The target is the slr1659 superfamily regulator from Nannocystis sp.

Target sequence: MEVRETEAVVRFSPETATVYFSGALRLANVKAYDNVAKLLHAAAAQVGEQPLVLDFKELKFLNSSGITALSLFVVGARKAGKPQLKLVGSKATAWQQKSLANFQMLWKEVPLVIE

Starting nanobody, numbered sequentially along its chain: QVQLQESGGGSVQAGGSLTLSCAASGYGYIPLVMGWFRQAPGKENEGVAAIIKVLGVTTYADSVKGRFTISRDNAKDTVYLRMNSLKPEDTAIYYCASQAANRRTDQVEFYWGQGTQVTVSS

Predicted complex (target, then binder):
Amino acid sequence: MEVRETEAVVRFSPETATVYFSGALRLANVKAYDNVAKLLHAAAAQVGEQPLVLDFKELKFLNSSGITALSLFVVGARKAGKPQLKLVGSKATAWQQKSLANFQMLWKEVPLVIE
Amino acid sequence: QVQLQESGGGSVQAGGSLTLSCAASGYGYIPLVMGWFRQAPGKENEGVAAIIKVLGVTTYADSVKGRFTISRDNAKDTVYLRMNSLKPEDTAIYYCASQAANRRTDQVEFYWGQGTQVTVSS
Repeated sequence: MEVRETEAVVRFSPETATVYFSGALRLANVKAYDNVAKLLHAAAAQVGEQPLVLDFKELKFLNSSGITALSLFVVGARKAGKPQLKLVGSKATAWQQKSLANFQMLWKEVPLVIE
Repeated sequence: QVQLQESGGGSVQAGGSLTLSCAASGYGYIPLVMGWFRQAPGKENEGVAAIIKVLGVTTYADSVKGRFTISRDNAKDTVYLRMNSLKPEDTAIYYCASQAANRRTDQVEFYWGQGTQVTVSS
């Protein structure tokens, strides 16, 4: 499964149970993220009891609407009790260290790995 | 830049209630998610409660669910944490936190307040 935008790709790999974010996500509003949200929900359904990994290592930019869309997904997963989530980011991208840790405010137990 | 100012901390007997508030201020930024972390002595920070500002969607740590309520005043850039049925285990420094977007660049940054002490005695 993948969503291709002008500057970004979001792709789910069933083999790794991982959603890969790459490029720059600058969509105009939260509704414009509907296809990304659909991909995330479909990936969550396919992994079942396995943790779903969100890999941001290749994502250079994520705008405010993207943060909101991802936050809604994280809250929804927590309320449903599934899937378990894991966040992966890059030391090479300074905003990720600060911004990804905020998702642990939404769900304390979500592991965050910065590589 | 966003500045976060907490208030409402203090000491209370077990079973009591407190309400914390956090006022956000700053030119050129929009808070997207606001919430509370807490840190007890010798422990790591843990997320307590959060609200997604635009939609009013909330989440809570399991240890506080049913006892704590986060809310937002839409007329003010202020969030509240109403804490009921307080236990000694709730003793901690409570930090307001926010992800906020720069209106000009749409870059998102994370901000902390200075913290407010909550002490619950048995």

Nothing here has been tested at the bench, and all structures and effects on binding are computed predictions.

## Step 1: I52V

Problem: The binder's I52, in CDR2, rests against the target's S71 and L72. What happens if I52V removes a methyl group?

Solution: Little difference is expected, and the starting design remains the running best. The variant cannot be placed reliably on the target, so its contacts offer no explanation.

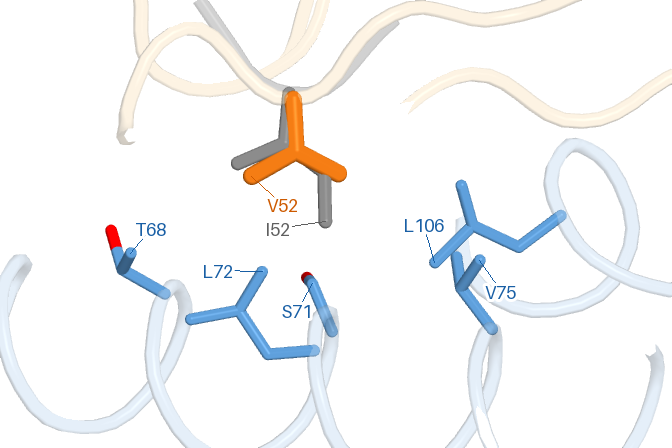
I52V near the target's S71, L72, V75 and L106, with the old side chain gray, the new one orange and target residues blue. Only one of the repeated predictions is pictured each time, with dashes for its possible hydrogen bonds; some don't hold up in repeat predictions, and the text doesn't count them.

## Step 2: F110K

Problem: F110, in the binder's CDR3, lies against the target's K98, N102 and M105. How does F110K, trading a ring for a flexible, charged chain, fare?

Solution: It is expected to help and joins the running best. K110 retains M105. Elsewhere, the binder's N45 backbone gains a hydrogen bond to target K108, and its T59 gains one to target R78, while some other contacts lapse. The benefit may come from this resettling.

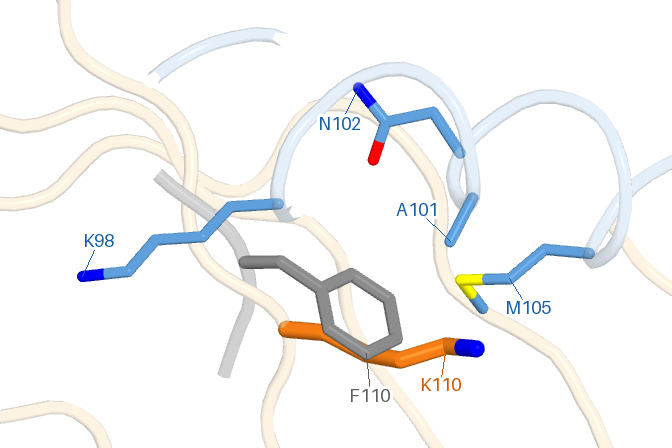
F110K with the target's K98, N102 and M105.

## Step 3: Q99L

Problem: The binder's Q99, in CDR3, touches the target's N102 and M105 and hydrogen-bonds to N102. What does Q99L do?

Solution: Leucine is expected to help, so it is carried forward. It gives up the hydrogen bond but touches both residues still. A nonpolar side chain probably suits the neighboring methionine better than an amide does.

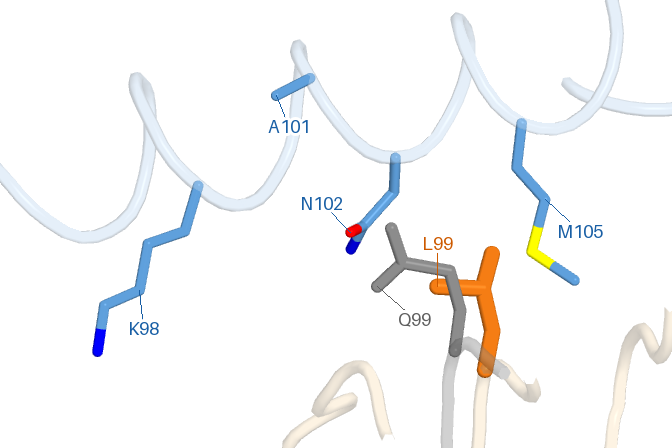
Q99L with the target's N102 and M105.

## Step 4: T58F+A97W

Problem: In the binder's CDR2, T58 hydrogen-bonds through its backbone to target K79, while A97 in CDR3 touches target M105. How are the aromatic rings of T58F+A97W received?

Solution: The pair is expected to hurt badly and is dropped. No trustworthy complex emerges. Crowding is plausible, but neither change can be blamed individually.

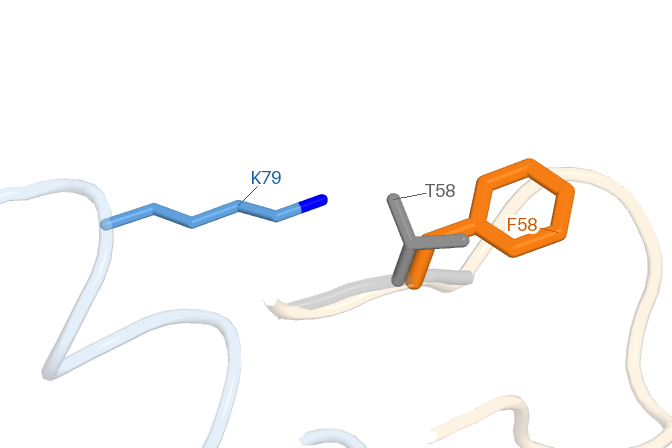
T58F with the target's K79.

## Step 5: A97L

Problem: What about A97L alone, enlarging the binder's alanine where it meets target M105?

Solution: This change is expected to hurt, and alanine stays. L97 still touches M105, while the binder's D106 loses target N63. Space here may be limited, which would also fit the tryptophan result.

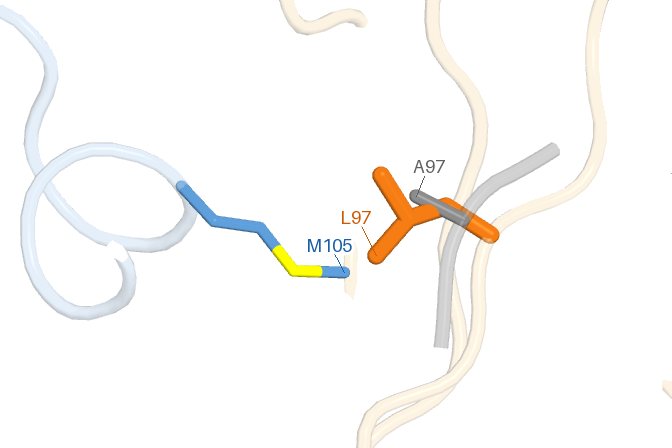
A97L with the target's M105.

## Step 6: V33I

Problem: V33, in the binder's CDR1, contacts the target's M105. What follows from the extra methyl group of V33I?

Solution: The running best takes on this change, which is expected to help. I33 reaches both M105 and L106, and the binder's I52 now meets target V75. Isoleucine seems to fill this hydrophobic patch more completely.

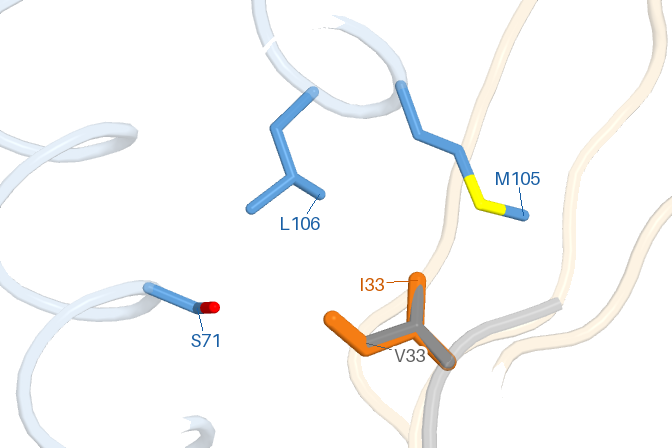
V33I with the target's S71, M105 and L106.

## Step 7: A50L+L99K

Problem: The binder's A50, in CDR2, only grazes the target's M105 and L106, while its L99 sits against target N102 and M105. What does A50L+L99K bring?

Solution: It is expected to hurt severely, so neither change is kept. The binding arrangement becomes uncertain. Leucine may overfill position 50, or lysine may bury a charge beside M105; this step cannot separate the two.

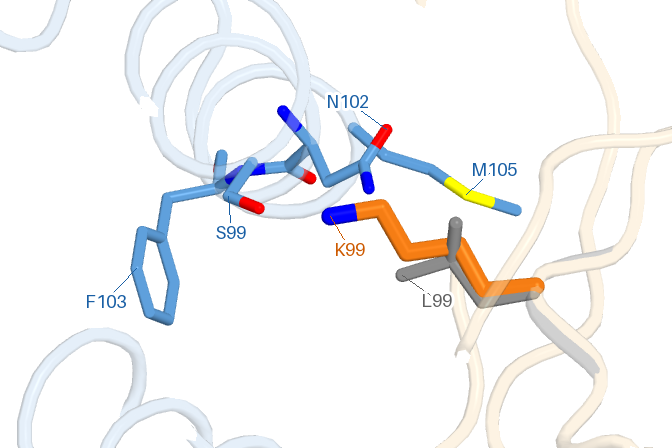
L99K, laid onto the earlier design's pose, with the target's N102 and M105.

## Step 8: I52E

Problem: The binder's I52 now touches the target's S71, L72, V75 and L106. How does I52E fare among them?

Solution: Glutamate is expected to hurt greatly and is set aside. There is no dependable model of the complex. A carboxylate among these mostly nonpolar residues would probably lose water without finding a compensating charge.

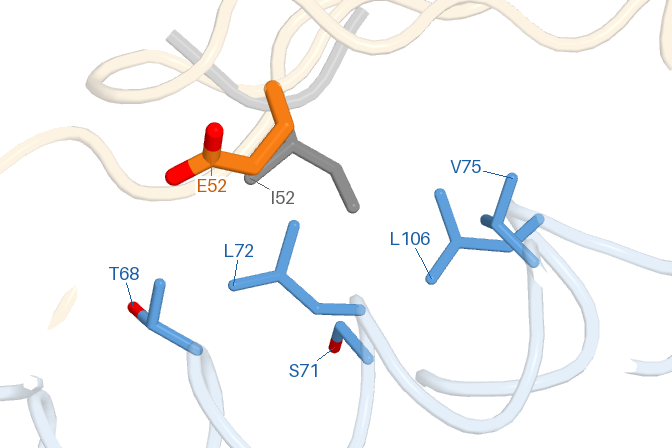
I52E, laid onto the earlier design's pose, with the target's S71, L72, V75 and L106.

## Step 9: T59A

Problem: T59, in the binder's CDR2, contacts the target's V75 and L106 and hydrogen-bonds to its R78. What is the effect of T59A?

Solution: Threonine stays, because the change is expected to hurt. A59 only brushes V75 and L106, and the bond to R78 disappears. Threonine likely serves both kinds of neighbor, with a methyl for packing and a hydroxyl for bonding.

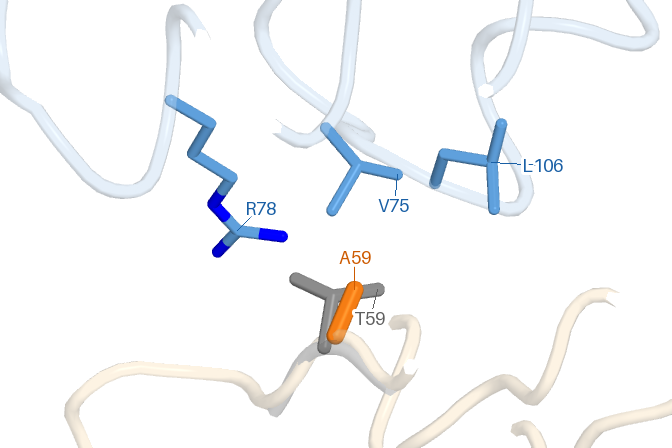
T59A with the target's V75, R78 and L106.

## Step 10: L55I

Problem: The binder's L55, in CDR2, leans on target L72. What happens when L55I moves the side chain's branch point?

Solution: The swap is expected to hurt and is not adopted. I55 still reaches L72, but the binder's I52 loses target V75 and L106, and its T59 loses V75. Branching next to the backbone may disturb how the loop sits.

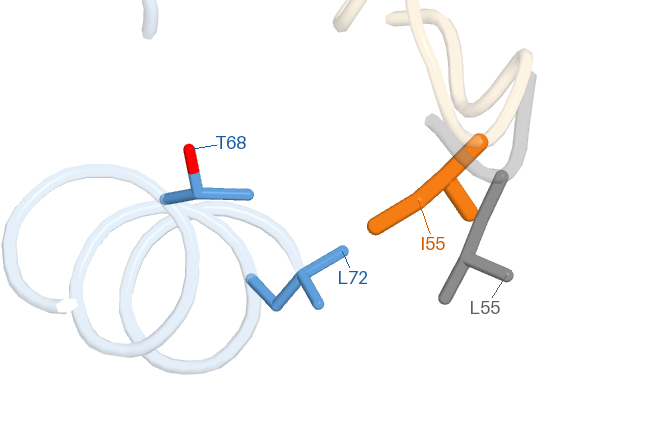
L55I with the target's T68 and L72.

## Step 11: I52W+D106N

Problem: The binder's I52 sits among the target's S71, L72, V75 and L106, and its D106, in CDR3, hydrogen-bonds to target S64. What comes of I52W+D106N?

Solution: Together they are expected to hurt badly, and the running best stands. The variant finds no convincing placement. Tryptophan may be too large, or asparagine a poorer partner for the serine, but neither is tested alone.

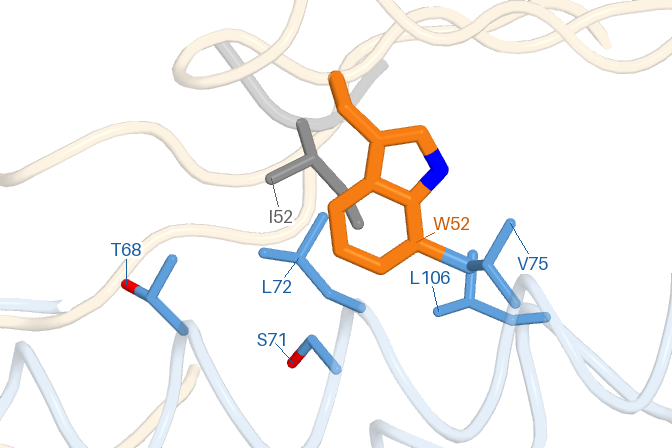
I52W with the target's S71, L72, V75 and L106.

## Step 12: I33L

Problem: The binder's I33 spans the target's M105 and L106. How does its isomer compare in I33L?

Solution: Leucine is expected to hurt a great deal, so isoleucine remains. L33 holds L106 but loses M105, and the binder's I52 loses L106. Valine and isoleucine both branch next to the backbone and both reach M105, suggesting that this shape matters.

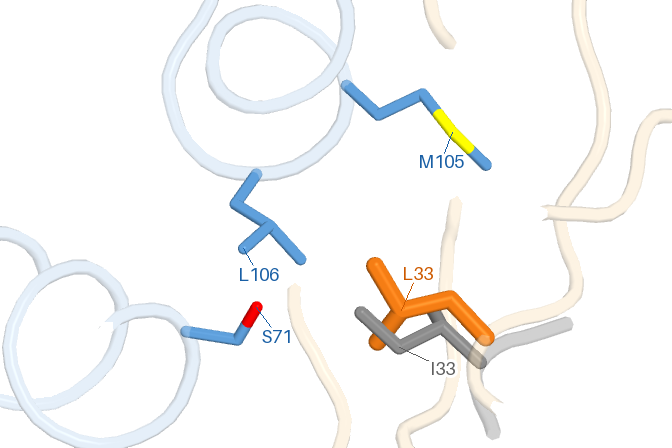
I33L with the target's M105 and L106.

## Step 13: G35E

Problem: G35, in the binder's CDR1, lies just within reach of target M105. What does adding a side chain with G35E do?

Solution: The change is expected to hurt sharply and is discarded. E35 makes only glancing contact with target N102 and M105, and the binder's I52 loses target V75. The likely cost is an unpaired charge in a confined space.

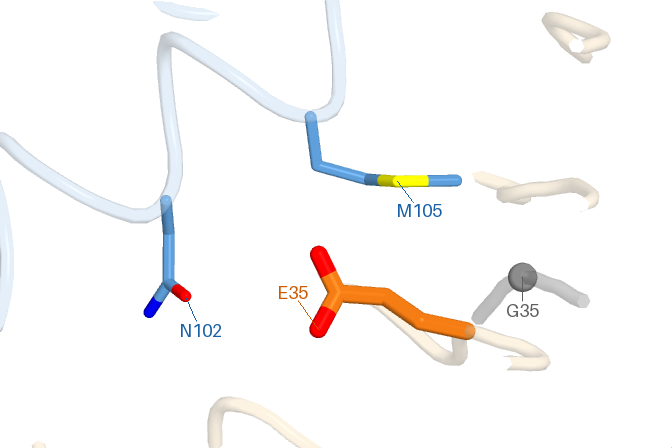
G35E with the target's N102 and M105.

## Step 14: V57I

Problem: V57, in the binder's CDR2, rests on the target's L72 and V75. What does the added length of V57I do here?

Solution: It is expected to hurt, leaving valine in place. I57 merely skims target L72, V75 and K79, and the binder's I52 and T59 both lose V75. The larger residue may push CDR2 away from the helix.

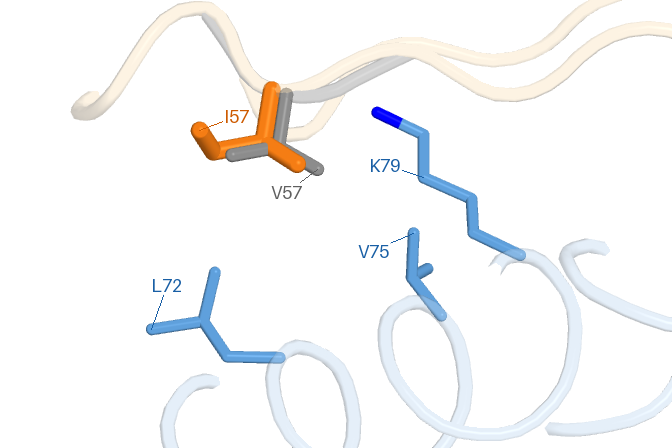
V57I with the target's L72, V75 and K79.

## Step 15: P31Y+L55G

Problem: The binder's P31, in CDR1, has no lasting contact with the target, while its L55 touches target L72. How does P31Y+L55G fare?

Solution: The pair is expected to help, and both changes enter the running best. Neither new residue contacts the target consistently, but the binder's V54 gains target V30. Glycine may let CDR2 settle differently, or replacing proline may relax CDR1; the credit cannot be divided.

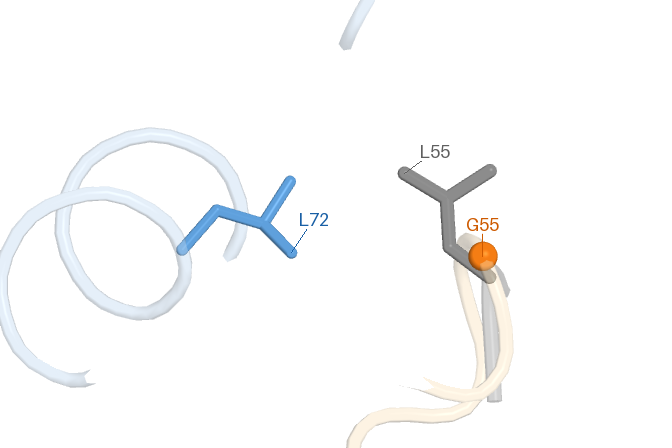
L55G with the target's L72.

## Step 16: I52V

Problem: In the current design, the binder's I52 contacts the target's S71, L72, V75 and L106. What does I52V do in this setting?

Solution: Here it is expected to hurt, and isoleucine is retained. V52 touches only L72. In step 1, isoleucine did not yet reach V75 or L106, so shortening it probably had less to take away.

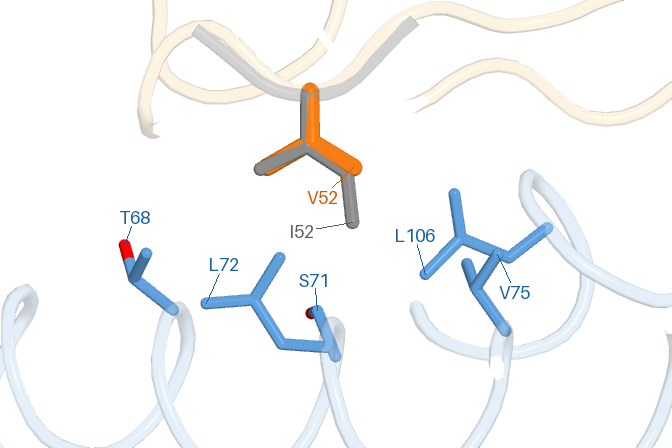
I52V with the target's S71, L72, V75 and L106.

## Step 17: A101P

Problem: The binder's A101, in CDR3, lightly touches target S64. What happens when A101P constrains the backbone?

Solution: Proline is expected to hurt heavily and is left out. P101 sits more firmly against S64, but the binder's D106 loses its hydrogen bond to the S64 backbone, and its E109 loses a salt bridge to target K98. The rigid ring probably reshapes the loop that positions them.

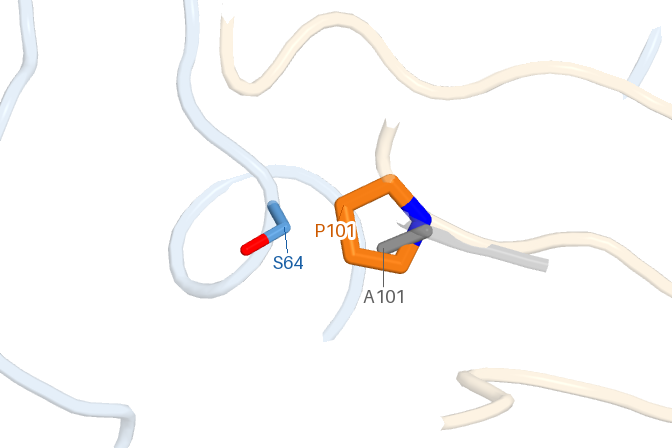
A101P with the target's S64.

## Step 18: K53V

Problem: K53, in the binder's CDR2, makes no persistent contact with the target. What is the effect of K53V?

Solution: It is expected neither to help nor to hurt appreciably, and the running best keeps lysine. V53 also stays clear of the target, which likely explains the indifference.

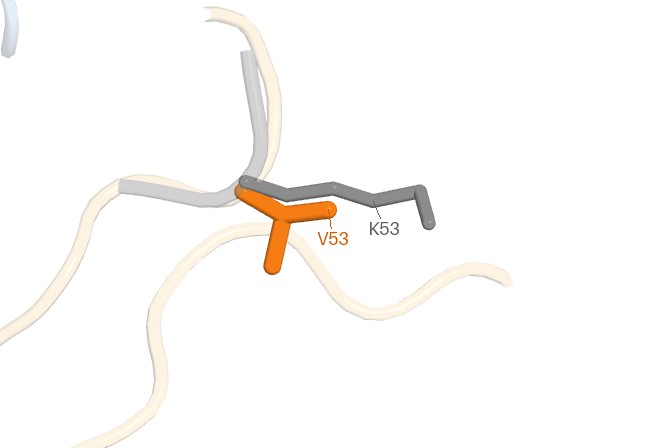
K53V, with no target residue close enough to be drawn.

## Step 19: V108I

Problem: The binder's V108, in CDR3, nestles against the target's S64 and I67. How does V108I compare?

Solution: The change is expected to hurt, so valine stays. I108 touches the same residues, and the contacts do not explain the difference.

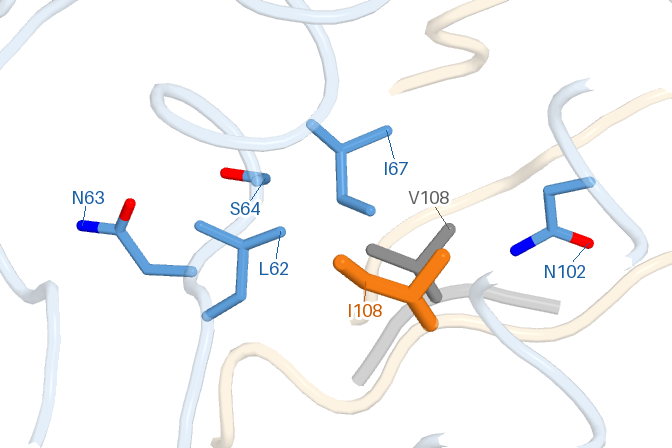
V108I with the target's N63, S64 and I67.

## The resulting design

The best design overall carries P31Y+V33I+L55G+Q99L+F110K. It is predicted to bind far better than the start, with a confidently modelled interface.

Final sequence: QVQLQESGGGSVQAGGSLTLSCAASGYGYIYLIMGWFRQAPGKENEGVAAIIKVGGVTTYADSVKGRFTISRDNAKDTVYLRMNSLKPEDTAIYYCASLAANRRTDQVEKYWGQGTQVTVSS

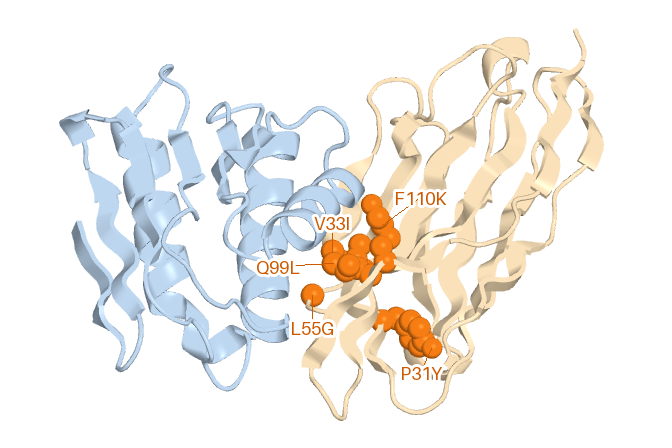
The final complex, with the target pale blue, the binder pale orange and side chains that differ from the start as orange spheres.

## What this target wants

The predictions favor closely fitted nonpolar side chains over the target's helical L72, V75, M105 and L106. On the binder, that means isoleucine at 33 and 52, valine at 57 and threonine at 59, which also bonds to target R78. Near target N102 and M105, they prefer leucine to glutamine at binder position 99, and lysine to phenylalanine at 110.

Around this core, the favored design pairs binder D106 with target S64 and binder E109 with target K98, and sets binder V108 against target I67. Binder Y31 and G55 are supported only as a pair.

The predictions argue against glutamate at binder positions 35 and 52, proline at 101, and extra bulk at 57, 97 and 108. Even swapping isomers, as in I33L or L55I, is expected to weaken binding, so side-chain shape deserves as much care as hydrophobicity.